The target is PTS glucose transporter subunit IIA from Verrucomicrobiota.

Target sequence: MVEEDMLVSDLLSPEQIKLELTSTTRLEAIYEVALLLEHHPCVVELQSFYQAVVARERLQSTYVGEGVAFPHARTDFVKDMVIAVGRSSQGIYFGDAERKVSLIFLLGTPKRLTSHYLALVGGLARLVKDTTVRTQLIQAPTAERFIAVLEEAEKRI

Starting minibinder: NEEAKKEIKKVIKSFESFDEWVKEILENSGLSEEELKELIALYRFFLAVVREVLEDIIEELEE

Folding the sequences together gives this model.
Amino acid sequence: MVEEDMLVSDLLSPEQIKLELTSTTRLEAIYEVALLLEHHPCVVELQSFYQAVVARERLQSTYVGEGVAFPHARTDFVKDMVIAVGRSSQGIYFGDAERKVSLIFLLGTPKRLTSHYLALVGGLARLVKDTTVRTQLIQAPTAERFIAVLEEAEKRI
Amino acid sequence: NEEAKKEIKKVIKSFESFDEWVKEILENSGLSEEELKELIALYRFFLAVVREVLEDIIEELEE
């Protein structure tokens, strides 16, 4: 049921989405997205969370194709799973000249939430691999519509 | 440990579900070389997350 399969849309509110990022480099863009969580009740310490995400990204890029990246950290600097989203029409350089990212899904989880996090990541990966869903996310005119696209897609799977 | 066993079973189920999904994409072939590269990148990303989750479970048991 819903408790065992946490939905991405259930973890988002409009203030956790920025529809036009101004940064063009990987670490700046991740920080710009992380700032959306500055006042989130589950974020213990934003700068420490951000540094954990940077450390993970440096081990292995979280670019997953189709202009999408999942910068993330498993860290107790968050009390529960958190998501923030950034979108860029100009594109964000994620290391290679060929890897321009238009959608960043920043993910945080405390170390104790192991299987829920994996289910969330797997579900999100399937959603963004769907060309129709990805196009709707790119074209969403508001954060509320962005969330609705995710919610509608999650109900069909 | 009962809690760890439950978590491992959930990890296996999530991996099997994701692996079946990737298999279905491959069986409905017509993927360009670029699309295949991106699918491989996604699969490798998911495997990295599986490893990270398993490492956390092992760490919890060693307490």

Every structure and every effect on binding here is a computer prediction, not a measurement.

The first variant is V11L+V49W, and computed binding goes down. In the starting design, both binder valines rest against L118 on a target helix, and V49 also meets the target's Y117. The variant cannot be placed reliably, so its contacts are unknown. Larger side chains, especially tryptophan, may crowd this spot, but either swap could be responsible. The starting design remains the reference.

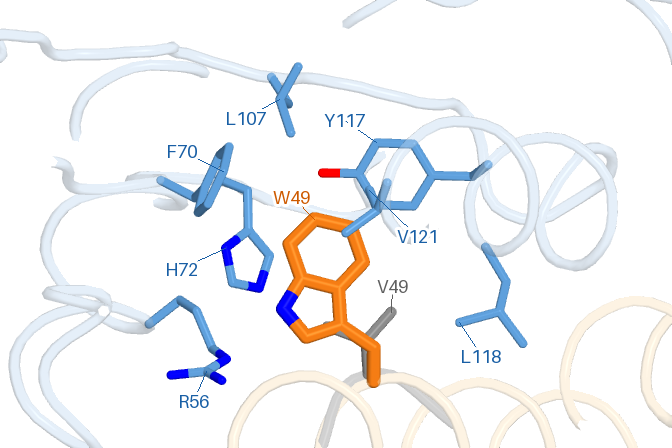
V49W near target Y117, L118 and V121, with the old side chain in gray, the new one in orange and target residues in blue. Only one of the repeated predictions is pictured each time, with dashes for its possible hydrogen bonds; the text follows the consensus of the predictions, so the two can differ.

S17R+F45A is predicted to impair binding. In the reference, binder S17 hydrogen-bonds to target R126, while F45, on the binder's second helix, lies across target T62, V64, F70, H72 and V121. The variant's position is uncertain, but chemistry offers two possible causes: arginine puts a positive charge beside R126, and alanine is too small to cover that largely nonpolar patch.

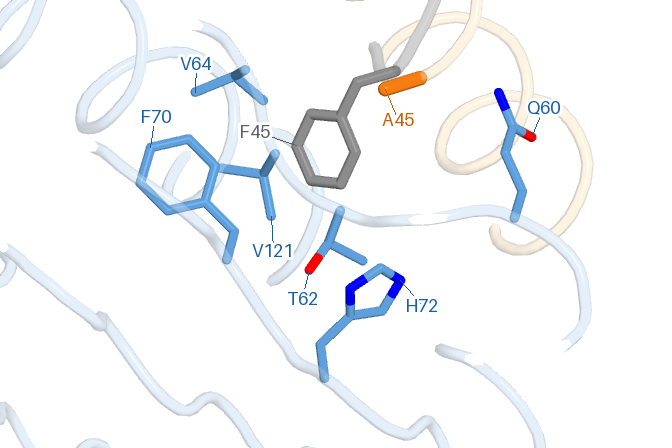
F45A with target T62, V64, F70, H72 and V121.

With K10Y+F18Y, computed binding drops. Both swaps are on the binder's first helix, where K10 leans on target S115 and F18 only grazes target G122, A125 and R126. No dependable model of the new complex emerges, and these modest starting contacts do not explain the loss.

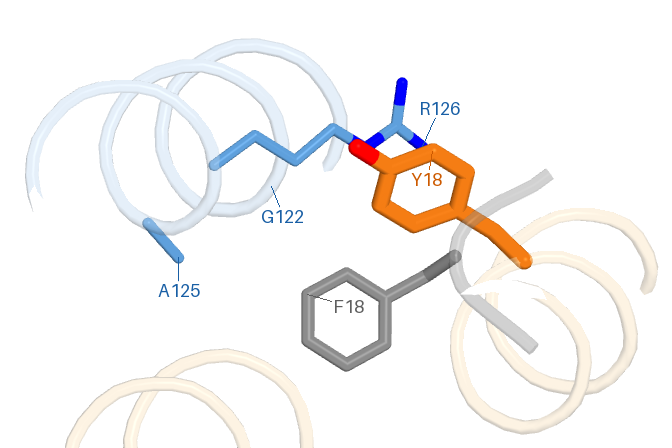
F18Y, overlaid on the earlier design's pose, beside target G122, A125 and R126.

F18L+F45D sends computed binding down sharply, and the binder has no well-defined placement. Leucine keeps binder position 18 hydrophobic, whereas aspartate at 45 replaces a ring with a short, charged group. Burying that charge against target V64, F70 and V121 should be costly, which makes F45D the likelier cause, though the pair does not isolate it.

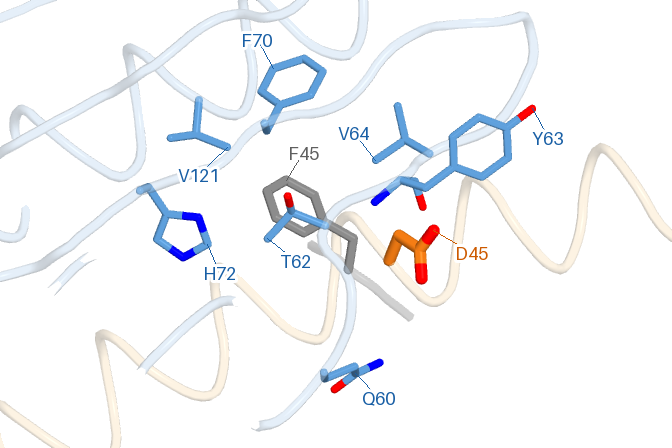
F45D facing target T62, V64, F70, H72 and V121.

K10E+F46Y is predicted to improve binding. Binder E10 touches target S115 as the lysine did, and Y46 stays over target G122 while losing contact with L118. Around them, binder F18, A41 and V53 pick up target A125, V64 and R74, respectively, while the hydrogen bond from binder E7 to S115 and a few packing contacts disappear. The gain may come from a small shift in how the binder sits, and neither swap can be credited alone. This variant becomes the reference.

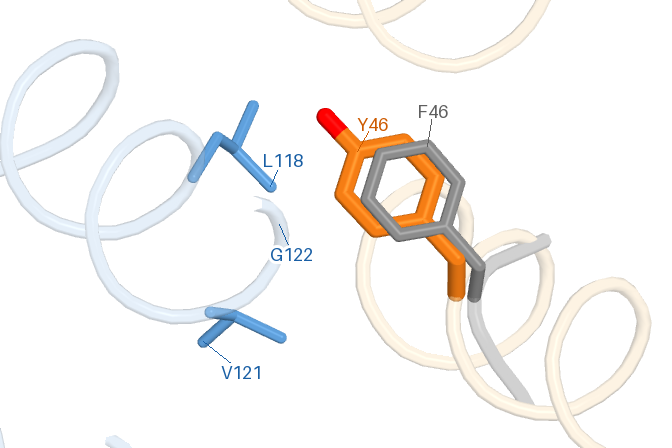
F46Y with target L118, V121 and G122.

V49L on its own lowers computed binding. The binder's valine touches target Y117 and V121, and leucine keeps those while reaching H72 too. Elsewhere, binder E10 gains a hydrogen bond to target S115 and V50 meets target L118, but F18 and A41 lose their new contacts. The longer side chain may be nudging the binder out of its seat, which would also fit the earlier variant with tryptophan here.

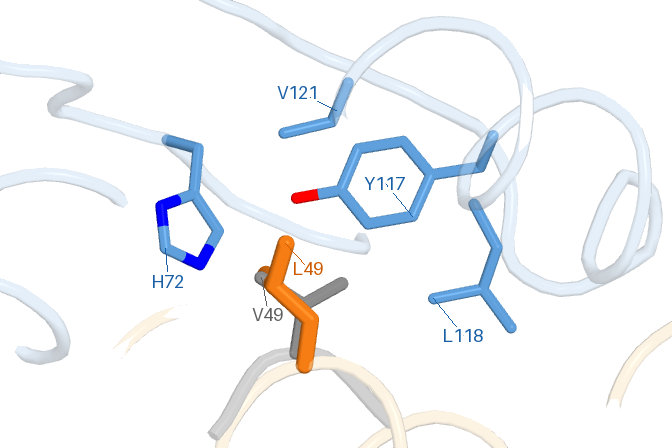
V49L among target H72, Y117, L118 and V121.

For E38L, computed binding goes up by a wide margin. Binder E38 sits close to E66 in a target loop, pairing negative with negative. Leucine removes that like charge and lies against target V64, E66 and K129. Further along the helix, binder L42 reaches target F70, and V49 and V50 meet target L118, although F45 loses target T62. Relief from repulsion and better nonpolar packing probably both help. E38L joins the reference.

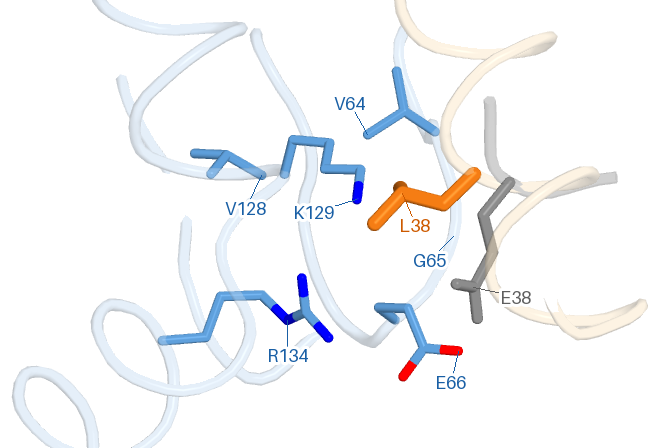
E38L near target V64, E66 and K129.

V11T+L38E is predicted to impair binding severely. Binder T11 still touches target L118, but the returning glutamate again faces target E66 and gives up V64 and K129. Binder L42 also loses target F70, and V49 loses L118 and V121. This largely mirrors the previous result, so position 38 is probably the main cause, with any cost of threonine unresolved.

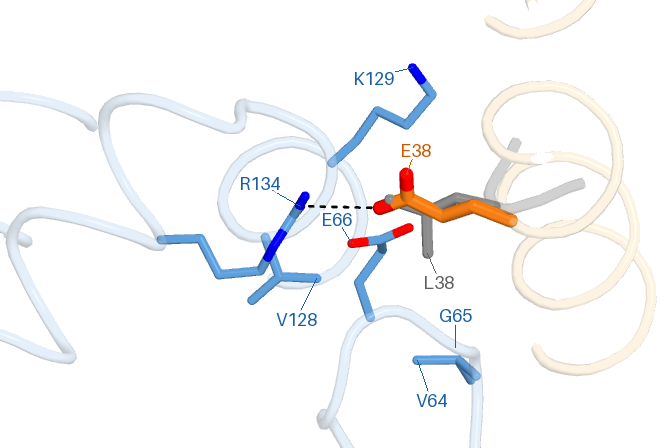
L38E near target V64, E66 and K129.

Computed binding falls steeply with Y46L+D56K, and the model cannot settle on an arrangement. In the reference, binder Y46 covers target L118 and G122, and D56 forms a salt bridge with R74 on a target strand. Lysine would turn that attraction into repulsion, and leucine may cover the exposed glycine less well than a flat ring does.

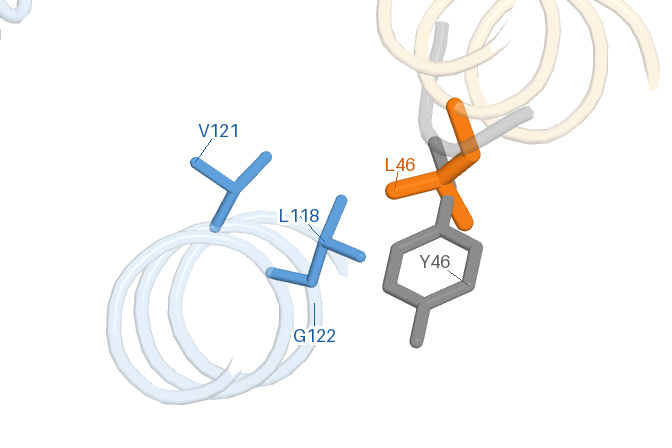
Y46L with target L118, V121 and G122.

L38T+V49L also brings a large drop in computed binding. Binder T38 hydrogen-bonds to target E66 but no longer reaches V64 or K129, and binder L42 loses target F70. L49 trades target L118 for H72. Since V49L is already unfavorable alone, threonine's share is unclear, but its hydrogen bond does not rescue the pair.

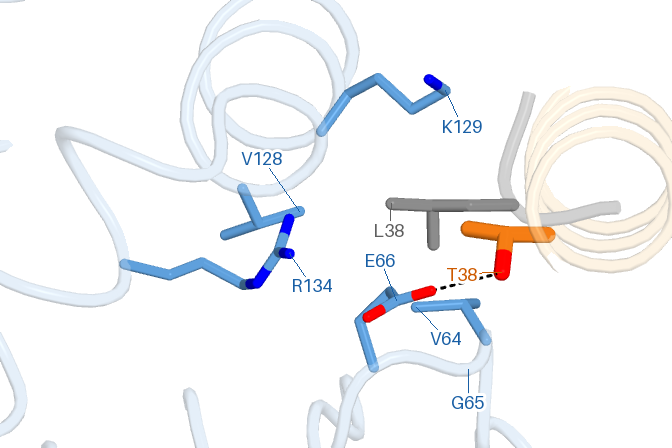
L38T near target V64, E66 and K129.

V11T+F45G is predicted to weaken binding greatly, leaving no trustworthy picture of the complex. Threonine makes the binder's contact with target L118 more polar. Glycine removes the ring that covers target V64, F70, H72 and V121, and it tends to destabilize helices as well. Alanine, aspartate and glycine at 45 all accompany losses, which suggests the ring matters, although each comes with another swap.

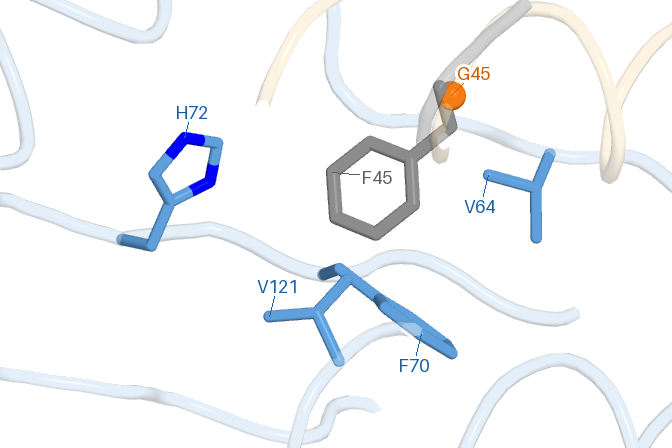
F45G opposite target V64, F70, H72 and V121.

With D56I alone, computed binding goes down a long way. The binder's isoleucine touches target R74 and K111, but it cannot replace the aspartate's salt bridge to R74, and binder V49 and V50 lose target L118. This basic patch seems to favor a negative partner, consistent with the earlier loss in the variant carrying D56K.

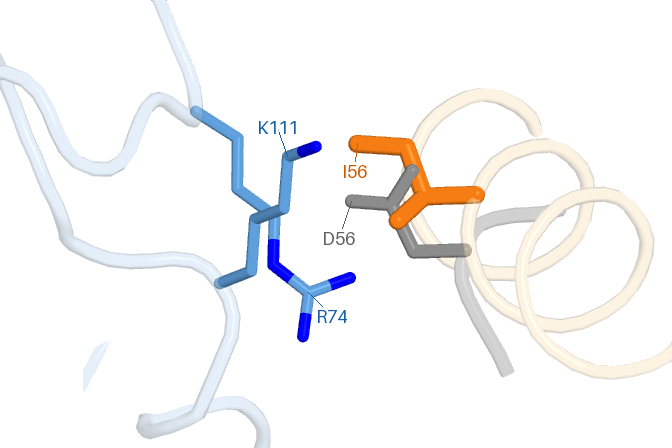
D56I beside target R74 and K111.

S14E+L38F raises computed binding. Binder S14 touches only target L118, whereas glutamate extends to S115 and A119 along the same helix. Binder F38 keeps the leucine's contacts and adds target G65, V128 and R134, and F45 regains target T62. The ring plausibly fills the space between the target's loop and helix more completely, but both swaps broaden the interface, so the credit cannot be divided. Both are carried into the reference.

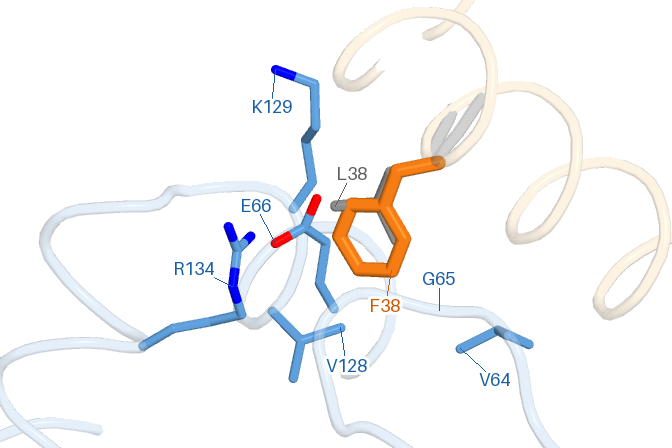
L38F among target V64, G65, E66, V128, K129 and R134.

W21Y+E52Y is predicted to impair binding heavily. Binder W21 spans target R126 and K129, while the smaller tyrosine keeps only R126. Binder Y52 touches target R56, H72, A73 and R74 and hydrogen-bonds to the R74 backbone, but the glutamate's salt bridge with R56 and hydrogen bond to H72 are gone. Binder E7 gains a salt bridge to R74, while binder I25 and L42 lose target K129 and F70. The lost charge pair and reduced aromatic cover may outweigh the additions.

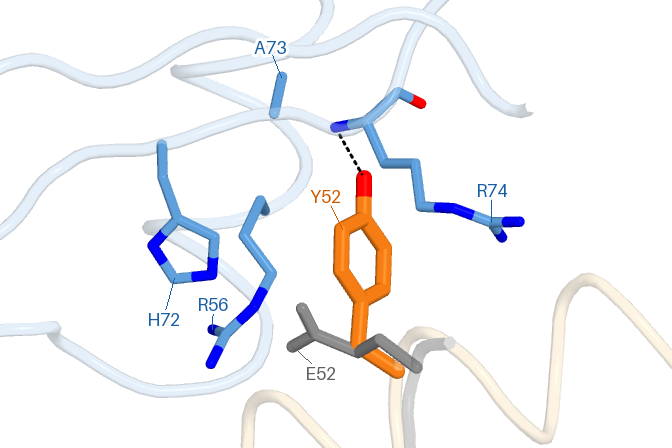
E52Y with target R56, H72, A73 and R74.

K5R+A48T leaves computed binding about where it is. Binder position 5 makes no lasting target contact with either side chain. A48 brushes target R56, and threonine adds only a glancing touch to target Q60. A new hydrogen bond from binder E7 to target T114 brings no evident benefit, and the reference stays.

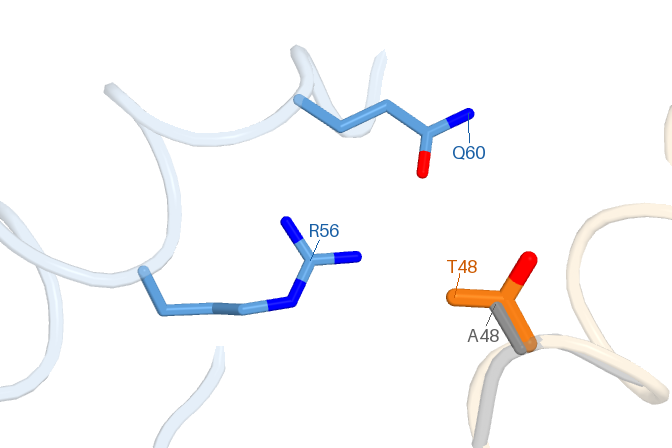
A48T near target R56 and Q60.

I25T makes no real difference to computed binding. Binder I25 rests on target K129, and the smaller threonine hardly reaches it. Binder L39 now touches that lysine, which may make up for the loss.

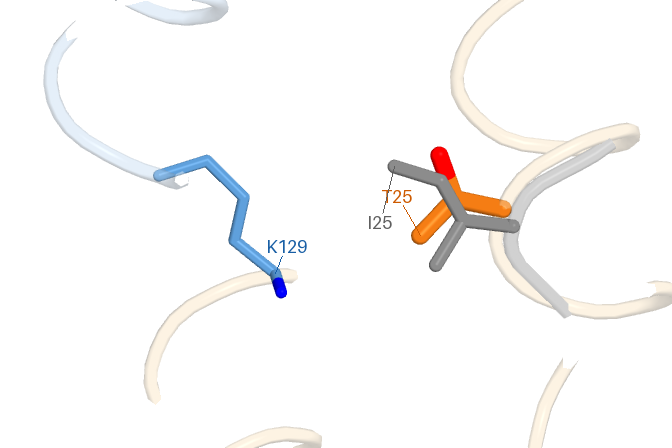
I25T beside target K129.

With I25A+A41S, computed binding holds steady. Alanine takes binder position 25 out of the interface, and binder L39 again meets target K129. Binder S41 touches target V64 just as the alanine does, so a small polar side chain appears acceptable there.

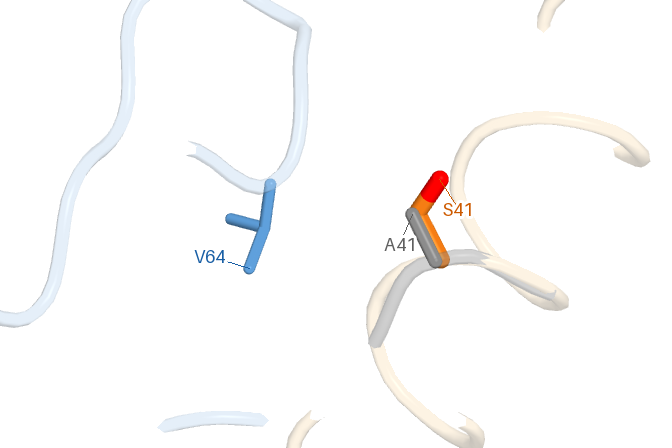
A41S beside target V64.

E7S+S17A is predicted to leave binding essentially unchanged. Binder E7 only skims target R112 and T114, so shortening it gives up little. Binder A17 loses the serine's side-chain hydrogen bond to target R126 but keeps the backbone one, suggesting that the hydroxyl is dispensable.

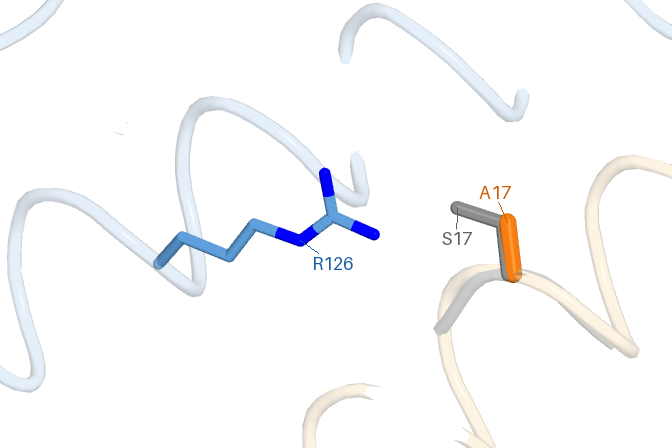
S17A beside target R126.

For I25D, computed binding is about the same. The binder's aspartate keeps contact with target K129 and forms a salt bridge with it. An exposed charge pair competes with water and may be worth little, which fits the similar results for threonine and alanine here. The reference is unchanged.

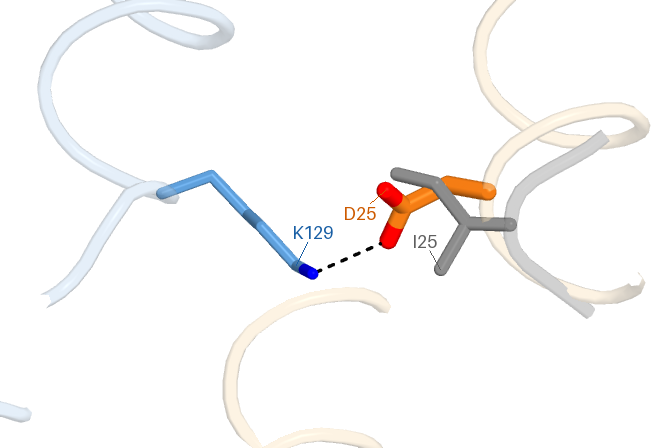
I25D beside target K129.

The best design overall is the reference reached with S14E+L38F. Relative to the start it carries K10E+S14E+E38F+F46Y, and it is predicted to bind much better, with a confidently modelled interface.

Final sequence: NEEAKKEIKEVIKEFESFDEWVKEILENSGLSEEELKFLIALYRFYLAVVREVLEDIIEELEE

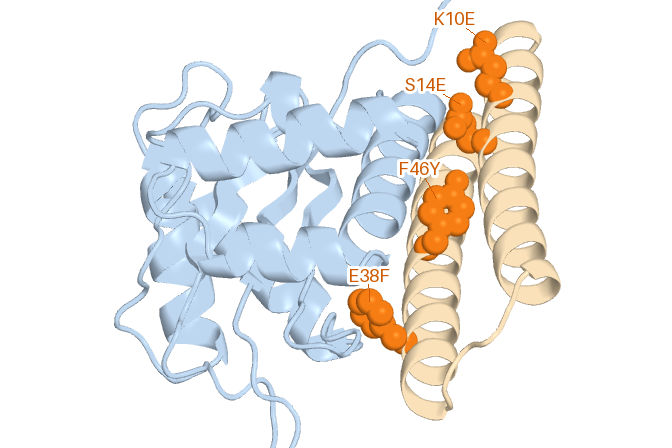
The final complex, with the target in pale blue, the binder in pale orange and side chains that differ from the start as orange spheres.

The predictions favor a binder whose second helix lays hydrophobic side chains across the target's V64, F70, L118 and V121. Binder position 38 does well with leucine, and the best design has phenylalanine there, reaching toward target V128 and R134. Beside it, L42 and an aromatic ring at 45 cover the central patch, Y46 lies over target G122, and position 49 favors compact valine over leucine. From the first helix, V11 and E14 meet target L118, while F18 and W21 lie along target R126, though these are only ever changed in pairs.

Charge matters in specific places. The predictions favor aspartate at binder position 56, opposite target R74, and, less conclusively, glutamate at 52, opposite target R56. The things to avoid are an acid at 38 next to target E66, a tiny or charged residue at 45, extra bulk at 49, and giving up either of those salt bridges. Binder positions 5, 7, 25, 41 and 48 tolerate the swaps tried, as does 17 with alanine, and an added salt bridge to target K129 brings no predicted gain.